The binder covers a largely helical surface of an HNH nuclease domain-containing protein from Prosthecobacter. A helix near the end of the target sequence presents leucines among polar side chains, and the loop after it and a short stretch from earlier in the chain complete the patch.

Target sequence: MSSLPSSLSLRVKMRAGDRCEYCRLPAHGTQAPFEVEHIIPRKHQGNSSFENLAWSCAFCNRHKGVNISGLHPITKALVALYHPRRDSWDQHFKYEKAYIRGRTPEGLVTVQVLNMNQNTMVLLRLQLMAEGLW

Starting antibody Fv: VH: EVQLVESGGGLVQPGGSLRLSCAASGFTLNYPFLSWVRQAPGKGLEWVATIRTDEGKTYYLDSVKGRFTISRDSSKNTLYLQMNSLRAEDTAVYYCAPRAVGYFDYWGQGTLVTVSS VL: DIQMTQSPSSLSASVGDRVTITCKASQNIIAGLAWYQQKPGKAPKTLIYLIRQLHTGVPSRFSGSGSGTDFTLTISSLQPEDFATYFCLQSNKSPSTFGQGTKVEIK

Structure prediction before any mutation:
């Protein structure tokens, strides 16, 4: 399972500023280890290039799994997930207090599939904001 | 195996000074906060001081501001509490407690500080 | 400062009993509410953080609930190792403050 050089993993971490590239959780916000993840999973023929890697909290990584798309919560259309290398975070998401809201179909689907607003994550973001650590 | 060991407690007269140490073994103290929490005999727990590890900013209980100084030495994996101008109400067991976001994750065994003439 | 008031201050219970301990805050707690267990002569042990999240290795018989100013620790079926004193903690607003503790004793 150790298929990535540690120097590449460090570069991915540094590029991300040690924040989850999906939900923006800083690494100091949790004791669960962050992971390098394949944006297009290997199961979907994703390579291990720097441009297909993202720094992810365990929560986002676990919920994303091997998904590259999801169903729009209203229209039920199949929509691609947000791509940290190709897409702009601010174009697809916004904060409402500690909630992360989608601004586009891709944003909405990504929030749903990655379960970004599960109660624990909202409480964690609230506490980080209260302590000046967000 | 993770261990936190406090030391430096003892009997001191009012106005005196003590320096508490907390040594971590079996892990690196990589929490966002490192804290001291105290418990007076027969009483509840009281937060005393915290250092934010990414910038070194310090926070103190109002009653100890100006008298206590929290610091760390990352090269020795050690947390310190310098306690000056000690008062009787500072008598307590002092715990080293690394703090995750919103809670204290681990606690040392404690070291007793007694301030009495 | 936010005051945390626990009730009851002590209780007697038998193995197998459902035990409920409450903690009331003088101001609203949004997220930073935790519960600790302490046995005599020992340091506290973390049970629950962020109101309801079990700390690693804590048995599922422990649960946390509540919102606003009212919070509850529940032990669904008390075990011999659960006889201890329990404390709540708020970290919603500095300074972090603890409840006075609830002692759970063998009946």
């Amino acid at each position: 399972m150790s298929s990535l050089p540690s120097s590449l993993s460090l570069r991915v971490k540094m590029r991300a500023g040690d924040r989850c590239e999906y939900c923006r959780l800083p690494a100091h916000g949790t004791q669960a280890p962050f992971e390098v993840e394949h944006i297009i999973p290997r199961k979907h023929q994703g390579n291990s290039s720097f441009e297909n890697l993202a720094w992810s909290c365990a929560f986002c990584n676990r919920h994303k799994g091997v998904n590259i798309s999801g169903l729009h919560p209203i229209t039920k259309a199949l929509v691609a997930l947000y791509h940290p290398r190709r897409d702009s975070w601010d174009q697809h998401f916004k904060y409402e207090k500690a909630y992360i809201r989608g601004r586009t179909p891709e944003g909405l689907v990504t929030v749903q599939v990655l379960n970004m607003n599960q109660n624990t994550m909202v409480l964690l973001r609230l506490q980080l904001m209260a302590e000046g650590l967000w | 195996e993770v261990q936190l060991v406090e030391s430096g407690g003892g009997l001191v007269q009012p106005g005196g000074s003590l320096r508490l140490s907390c040594a971590a073994s079996g892990f690196t103290l990589n929490y966002p906060f490192l804290s001291w929490v105290r418990q007076a005999p027969g009483k509840g727990l009281e937060w005393v001081a915290t250092i934010r590890t990414d910038e070194g900013k310090t926070y103190y209980l109002d009653s100890v501001k100006g008298r206590f100084t929290i610091s760390r030495d990352s090269s020795k994996n050690t947390l310190y509490l310098q306690m000056n101008s000690l008062r009787a109400e500072d008598t307590a067991v002092y715990y080293c407690a690394p703090r995750a976001v919103g809670y204290f994750d681990y606690w040392g065994q404690g070291t007793l500080v007694t301030v009495s003439s | 400062d936010i005051q945390m008031t626990q009730s009851p201050s002590s209780l007697s219970a038998s193995v197998g009993d459902r035990v409920t301990i409450t903690c009331k805050a003088s101001q609203n707690i949004i997220a930073g509410l935790a519960w600790y267990q302490q046995k005599p002569g020992k340091a506290p042990k973390t049970l629950i953080y962020l109101i309801r999240q079990l700390h690693t290795g804590v048995p599922s018989r422990f649960s946390g609930s509540g919102s606003g100013t009212d919070f509850t620790l529940t032990i669904s079926s008390l075990q011999p190792e659960d006889f201890a004193t329990y404390f709540c903690l708020q970290s919603n607003k500095s300074p972090s403050t603890f409840g006075q503790g609830t002692k759970v004793e063998i009946k």

Residues are numbered sequentially along each chain. Binder residues are marked heavy or light, and the rest belong to the target. All structures and changes in binding described here come from computation, not experiment.

## Design 1: heavy 55, light 52 and 96

Glycine in place of heavy Glu55, glutamate in place of light Arg52 and tyrosine in place of light Ser96 are together expected to enhance affinity, and the design becomes the running best.

Heavy position 55 makes no lasting contact with either residue. In CDR-L2, light Glu52 keeps the arginine's hydrogen bond to Asn119 but not its packing, while light Tyr96 newly grazes Glu131. Light Ser91 also gains a hydrogen bond to Gln127. No single replacement can be credited.

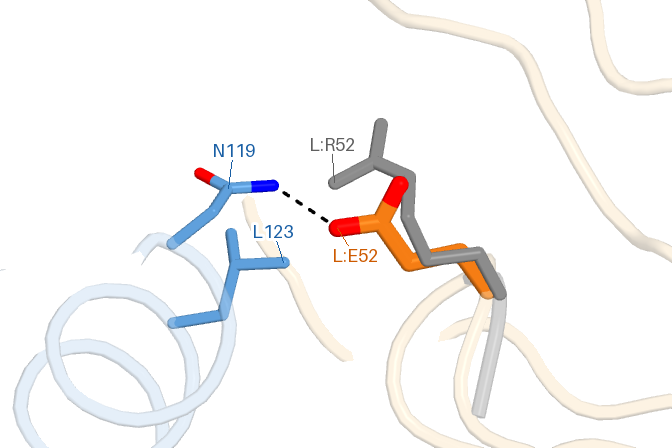
Glutamate in place of light Arg52, with the old side chain gray, the new one orange and target residues Asn119 and Leu123 blue. Only one of the repeated predictions is pictured each time, with dashes for its possible hydrogen bonds; a bond that most other predictions lack is treated as absent in the text.

## Design 2: light 91

Threonine in place of light Ser91, in CDR-L3, is predicted to be harmless but no real help. Both residues hydrogen-bond to Gln127 through backbone and side chain, consistent with their shared hydroxyl group. The running best keeps serine.

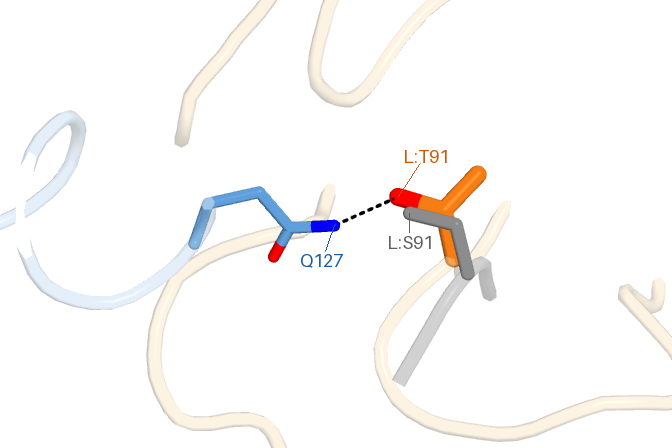
Threonine in place of light Ser91, beside target Gln127.

## Design 3: heavy 99

With lysine in place of heavy Arg99, in CDR-H3, the predicted effect is positive, and the replacement is carried forward.

The salt bridge with Glu131 persists. Heavy Pro32 now rests against Leu133, and heavy Arg52 picks up hydrogen bonds to the backbone of Glu131 and Gly132, the latter also seen in the starting design. Lysine's smaller charged group may let the neighbouring loops settle closer.

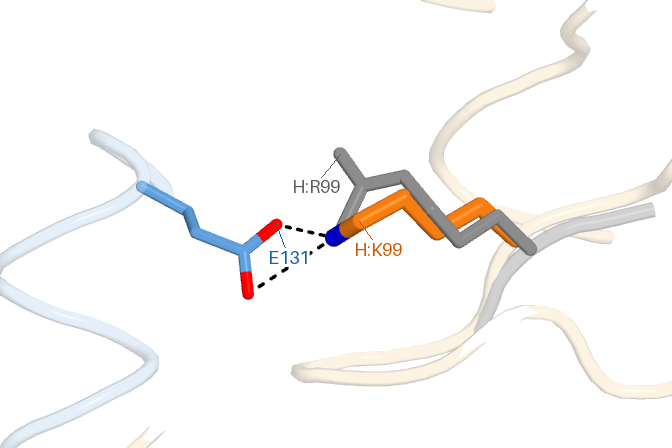
Lysine in place of heavy Arg99, beside target Glu131.

## Design 4: light 52

Leucine in place of light Glu52 is predicted to be tolerated, without a gain. It trades the hydrogen bond to Asn119 for nonpolar contact with Leu123, apparently an even exchange. Glutamate stays.

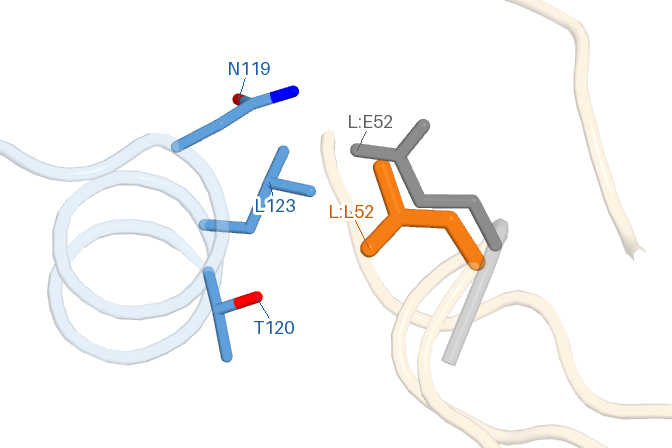
Leucine in place of light Glu52, with target Asn119, Thr120 and Leu123.

## Design 5: light 50

Tryptophan in place of light Leu50, in CDR-L2, is expected to reduce affinity sharply and is dropped.

Leucine lies against Leu124 and Gln127, whereas tryptophan keeps only Leu124. Hydrogen bonds vanish between light Glu52 and Asn119, light Gln53 and Thr120, and heavy Arg52 and the Glu131 backbone, although heavy Pro32 gains contact with His28. The bulky ring probably shifts the binder on the helix.

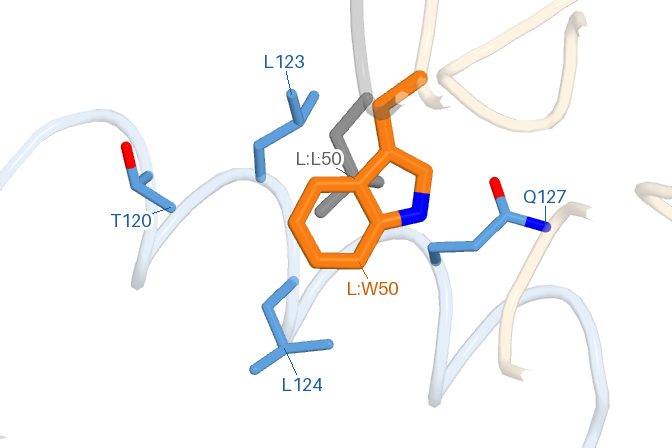
Tryptophan in place of light Leu50, with target Thr120, Leu123, Leu124 and Gln127.

## Design 6: heavy 102

Histidine in place of heavy Gly102, in CDR-H3, is predicted to be severely damaging. The glycine backbone hydrogen-bonds to Glu131, but the variant cannot be placed reliably on the target. There may be no room for a side chain, or the loop may need a backbone shape that favors glycine. The running best stands.

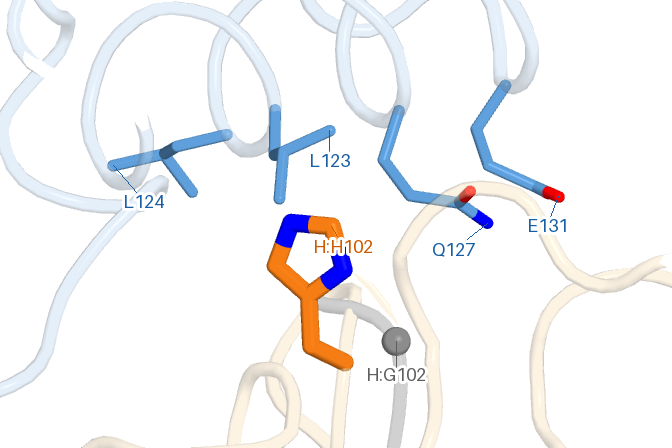
Histidine in place of heavy Gly102, with target Leu123, Leu124, Gln127 and Glu131.

## Design 7: heavy 32, 102 and 105

This design puts alanine in place of heavy Pro32, alanine in place of heavy Gly102 and glutamate in place of heavy Asp105. The predicted effect is strongly negative, and none is kept.

The original residues respectively touch Leu133, bond to Glu131 and brush Gln31, while the variant's position is too uncertain to assign contacts. Design 6 makes loss of the glycine a plausible cause, though it is not isolated here.

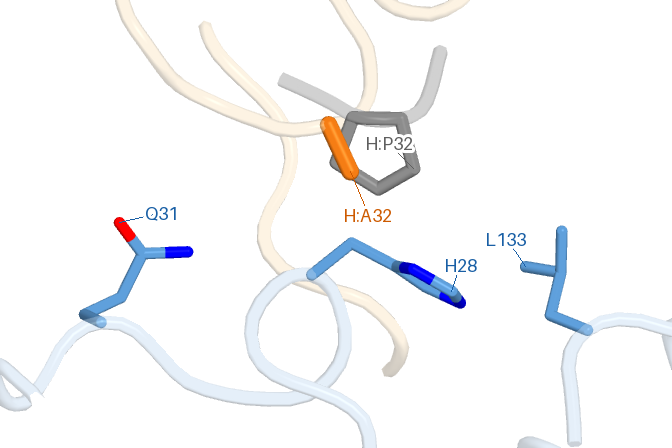
Alanine in place of heavy Pro32, with target His28, Gln31 and Leu133.

## Design 8: heavy 105

Threonine in place of heavy Asp105, in CDR-H3, is predicted to be harmful, so aspartate stays.

Threonine sits against Gln31, which aspartate only skims, and heavy Pro32 reaches His28. These added contacts do not explain the loss. The aspartate may help shape the base of the loop.

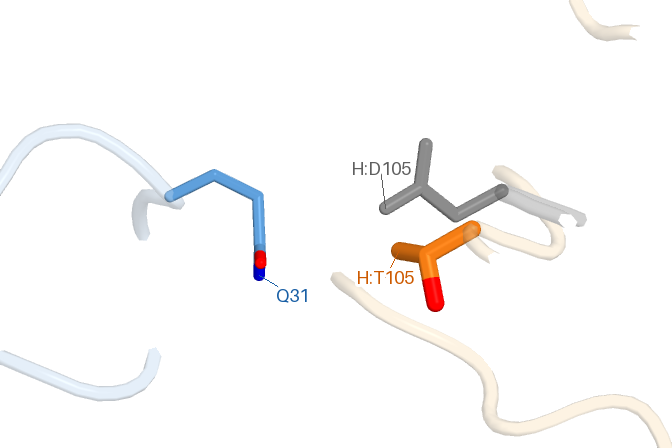
Threonine in place of heavy Asp105, beside target Gln31.

## Design 9: light 50

Aspartate in place of light Leu50 is expected to reduce affinity greatly and is discarded. Leucine's fit against Leu124 and Gln127 gives way to a complex with no dependable arrangement. A likely reason is the cost of burying a charge against nonpolar surface. Together with the tryptophan result, this suggests that both size and hydrophobicity matter.

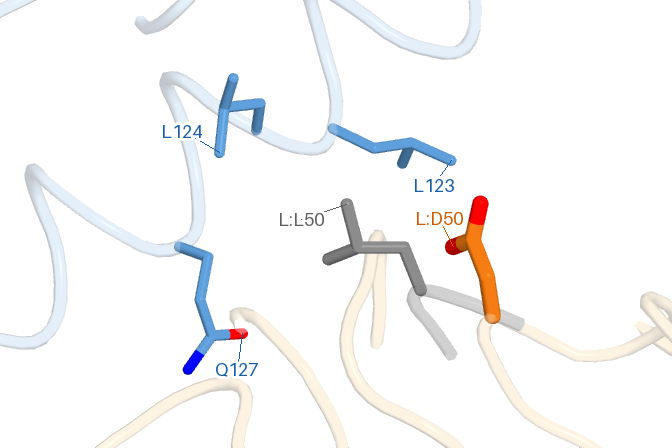
Aspartate in place of light Leu50, with target Leu123, Leu124 and Gln127.

## Design 10: light 91

Threonine in place of light Ser91, now alongside heavy Lys99, is predicted to be advantageous and joins the running best.

The hydrogen bonds to Gln127 are unchanged, so they do not account for the gain. Branched threonine might hold its hydroxyl more steadily, but the same replacement is neutral in design 2, so any such benefit seems to depend on the surrounding sequence.

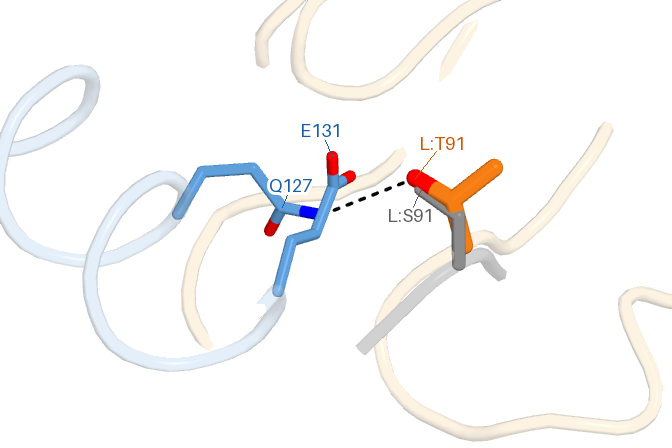
Threonine in place of light Ser91, with target Gln127 and Glu131.

## Design 11: light 31, 50 and 52

For valine in place of light Ala31, glutamate in place of light Leu50 and asparagine in place of light Glu52, the predicted effect is heavily negative. All are dropped.

The old residues meet Leu123, Leu124, Gln127 and Asn119, while the new design has no trustworthy placement. Another acid at light position 50 echoes design 9, but the other replacements may contribute.

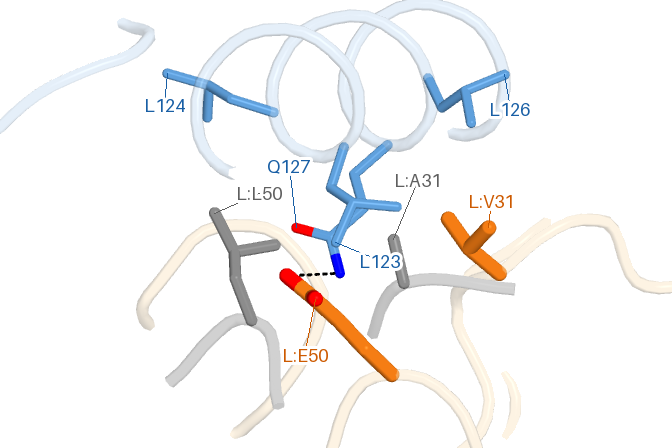
Valine in place of light Ala31 and glutamate in place of light Leu50, with target Leu123, Leu124, Leu126 and Gln127.

## Design 12: light 33, 55 and 94

Isoleucine in place of light Leu33, tyrosine in place of light His55 and threonine in place of light Ser94 are expected to leave affinity about the same. Although all lie in CDRs, none holds a stable contact with the target before or after, which fits the outcome. The running best is unchanged.

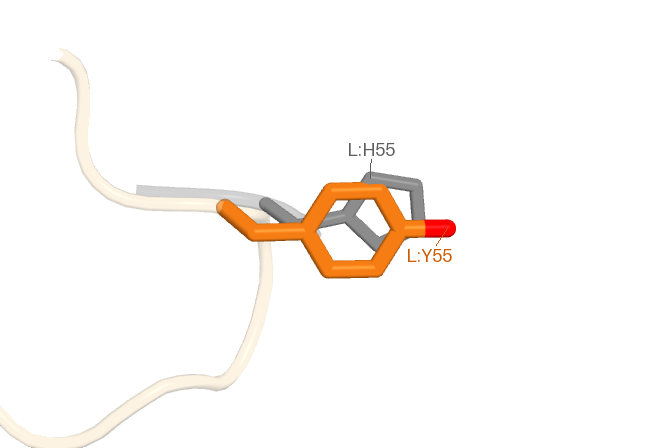
Tyrosine in place of light His55, with no target residue near enough to draw.

## Design 13: heavy 99

Glycine in place of heavy Lys99 is predicted to be very harmful. It removes the side chain that pairs with Glu131, and the binder's orientation becomes uncertain. Since arginine and lysine both form that salt bridge, the lost charge is a likely cause, perhaps compounded by a looser loop. Lysine stays.

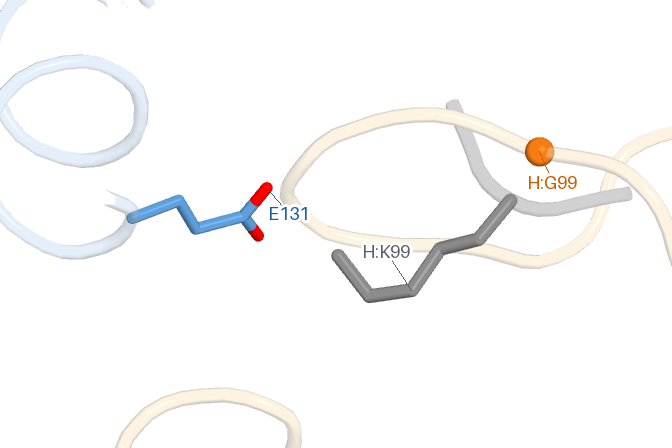
Glycine in place of heavy Lys99, overlaid on the earlier design's pose beside target Glu131.

## Design 14: light 31

Valine in place of light Ala31, alone this time, is predicted to be highly damaging and is not kept.

In CDR-L1, alanine nestles against Leu123. Valine also reaches Leu126 and Gln127, but light Ile30 loses its contact with Leu126. The branched side chain appears to crowd a snug site and displace its neighbour.

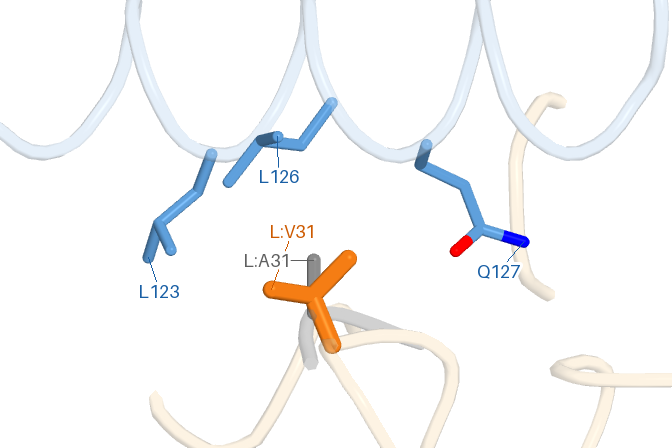
Valine in place of light Ala31, with target Leu123, Leu126 and Gln127.

## The resulting binder

Design 10 is the best overall, with predicted binding far better than that of the starting design. It carries heavy Gly55 and Lys99 with light Glu52, Thr91 and Tyr96, and its interface is modelled with confidence.

Final sequence: VH: EVQLVESGGGLVQPGGSLRLSCAASGFTLNYPFLSWVRQAPGKGLEWVATIRTDGGKTYYLDSVKGRFTISRDSSKNTLYLQMNSLRAEDTAVYYCAPKAVGYFDYWGQGTLVTVSS VL: DIQMTQSPSSLSASVGDRVTITCKASQNIIAGLAWYQQKPGKAPKTLIYLIEQLHTGVPSRFSGSGSGTDFTLTISSLQPEDFATYFCLQTNKSPYTFGQGTKVEIK

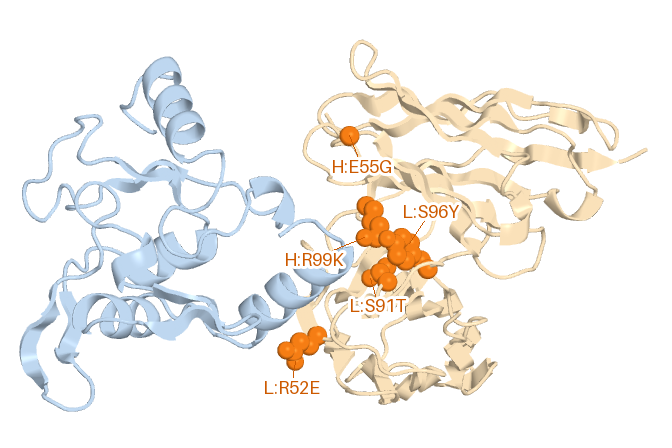
The whole final complex, with the target pale blue, the binder pale orange and side chains that differ from the start as orange spheres.

The predictions favor a positive side chain at heavy 99, preferably lysine, to pair with Glu131, and glycine at heavy 102 to bond with the same residue. Gln127 takes hydrogen bonds from the backbone of light Gly32 and from a small hydroxyl residue at light 91, where threonine does better once heavy Lys99 is present.

Against the target's leucines, they favor a small residue such as alanine at light 31 and a medium nonpolar one such as leucine at light 50. Heavy Val101 and light Ile30 also cover this helix, light Gln53 bonds to Thr120, heavy Tyr31 and Ala100 meet Gln31, and heavy Phe33 lies on Glu131 and Leu133, though alternatives to these are untested. Light 52 accepts either glutamate or leucine.

The replacements to avoid are a bulky ring or an acid at light 50, valine at light 31, a side chain at heavy 102, glycine at heavy 99 and threonine for heavy Asp105. On this surface, a residue that touches more of the target can still lower predicted affinity.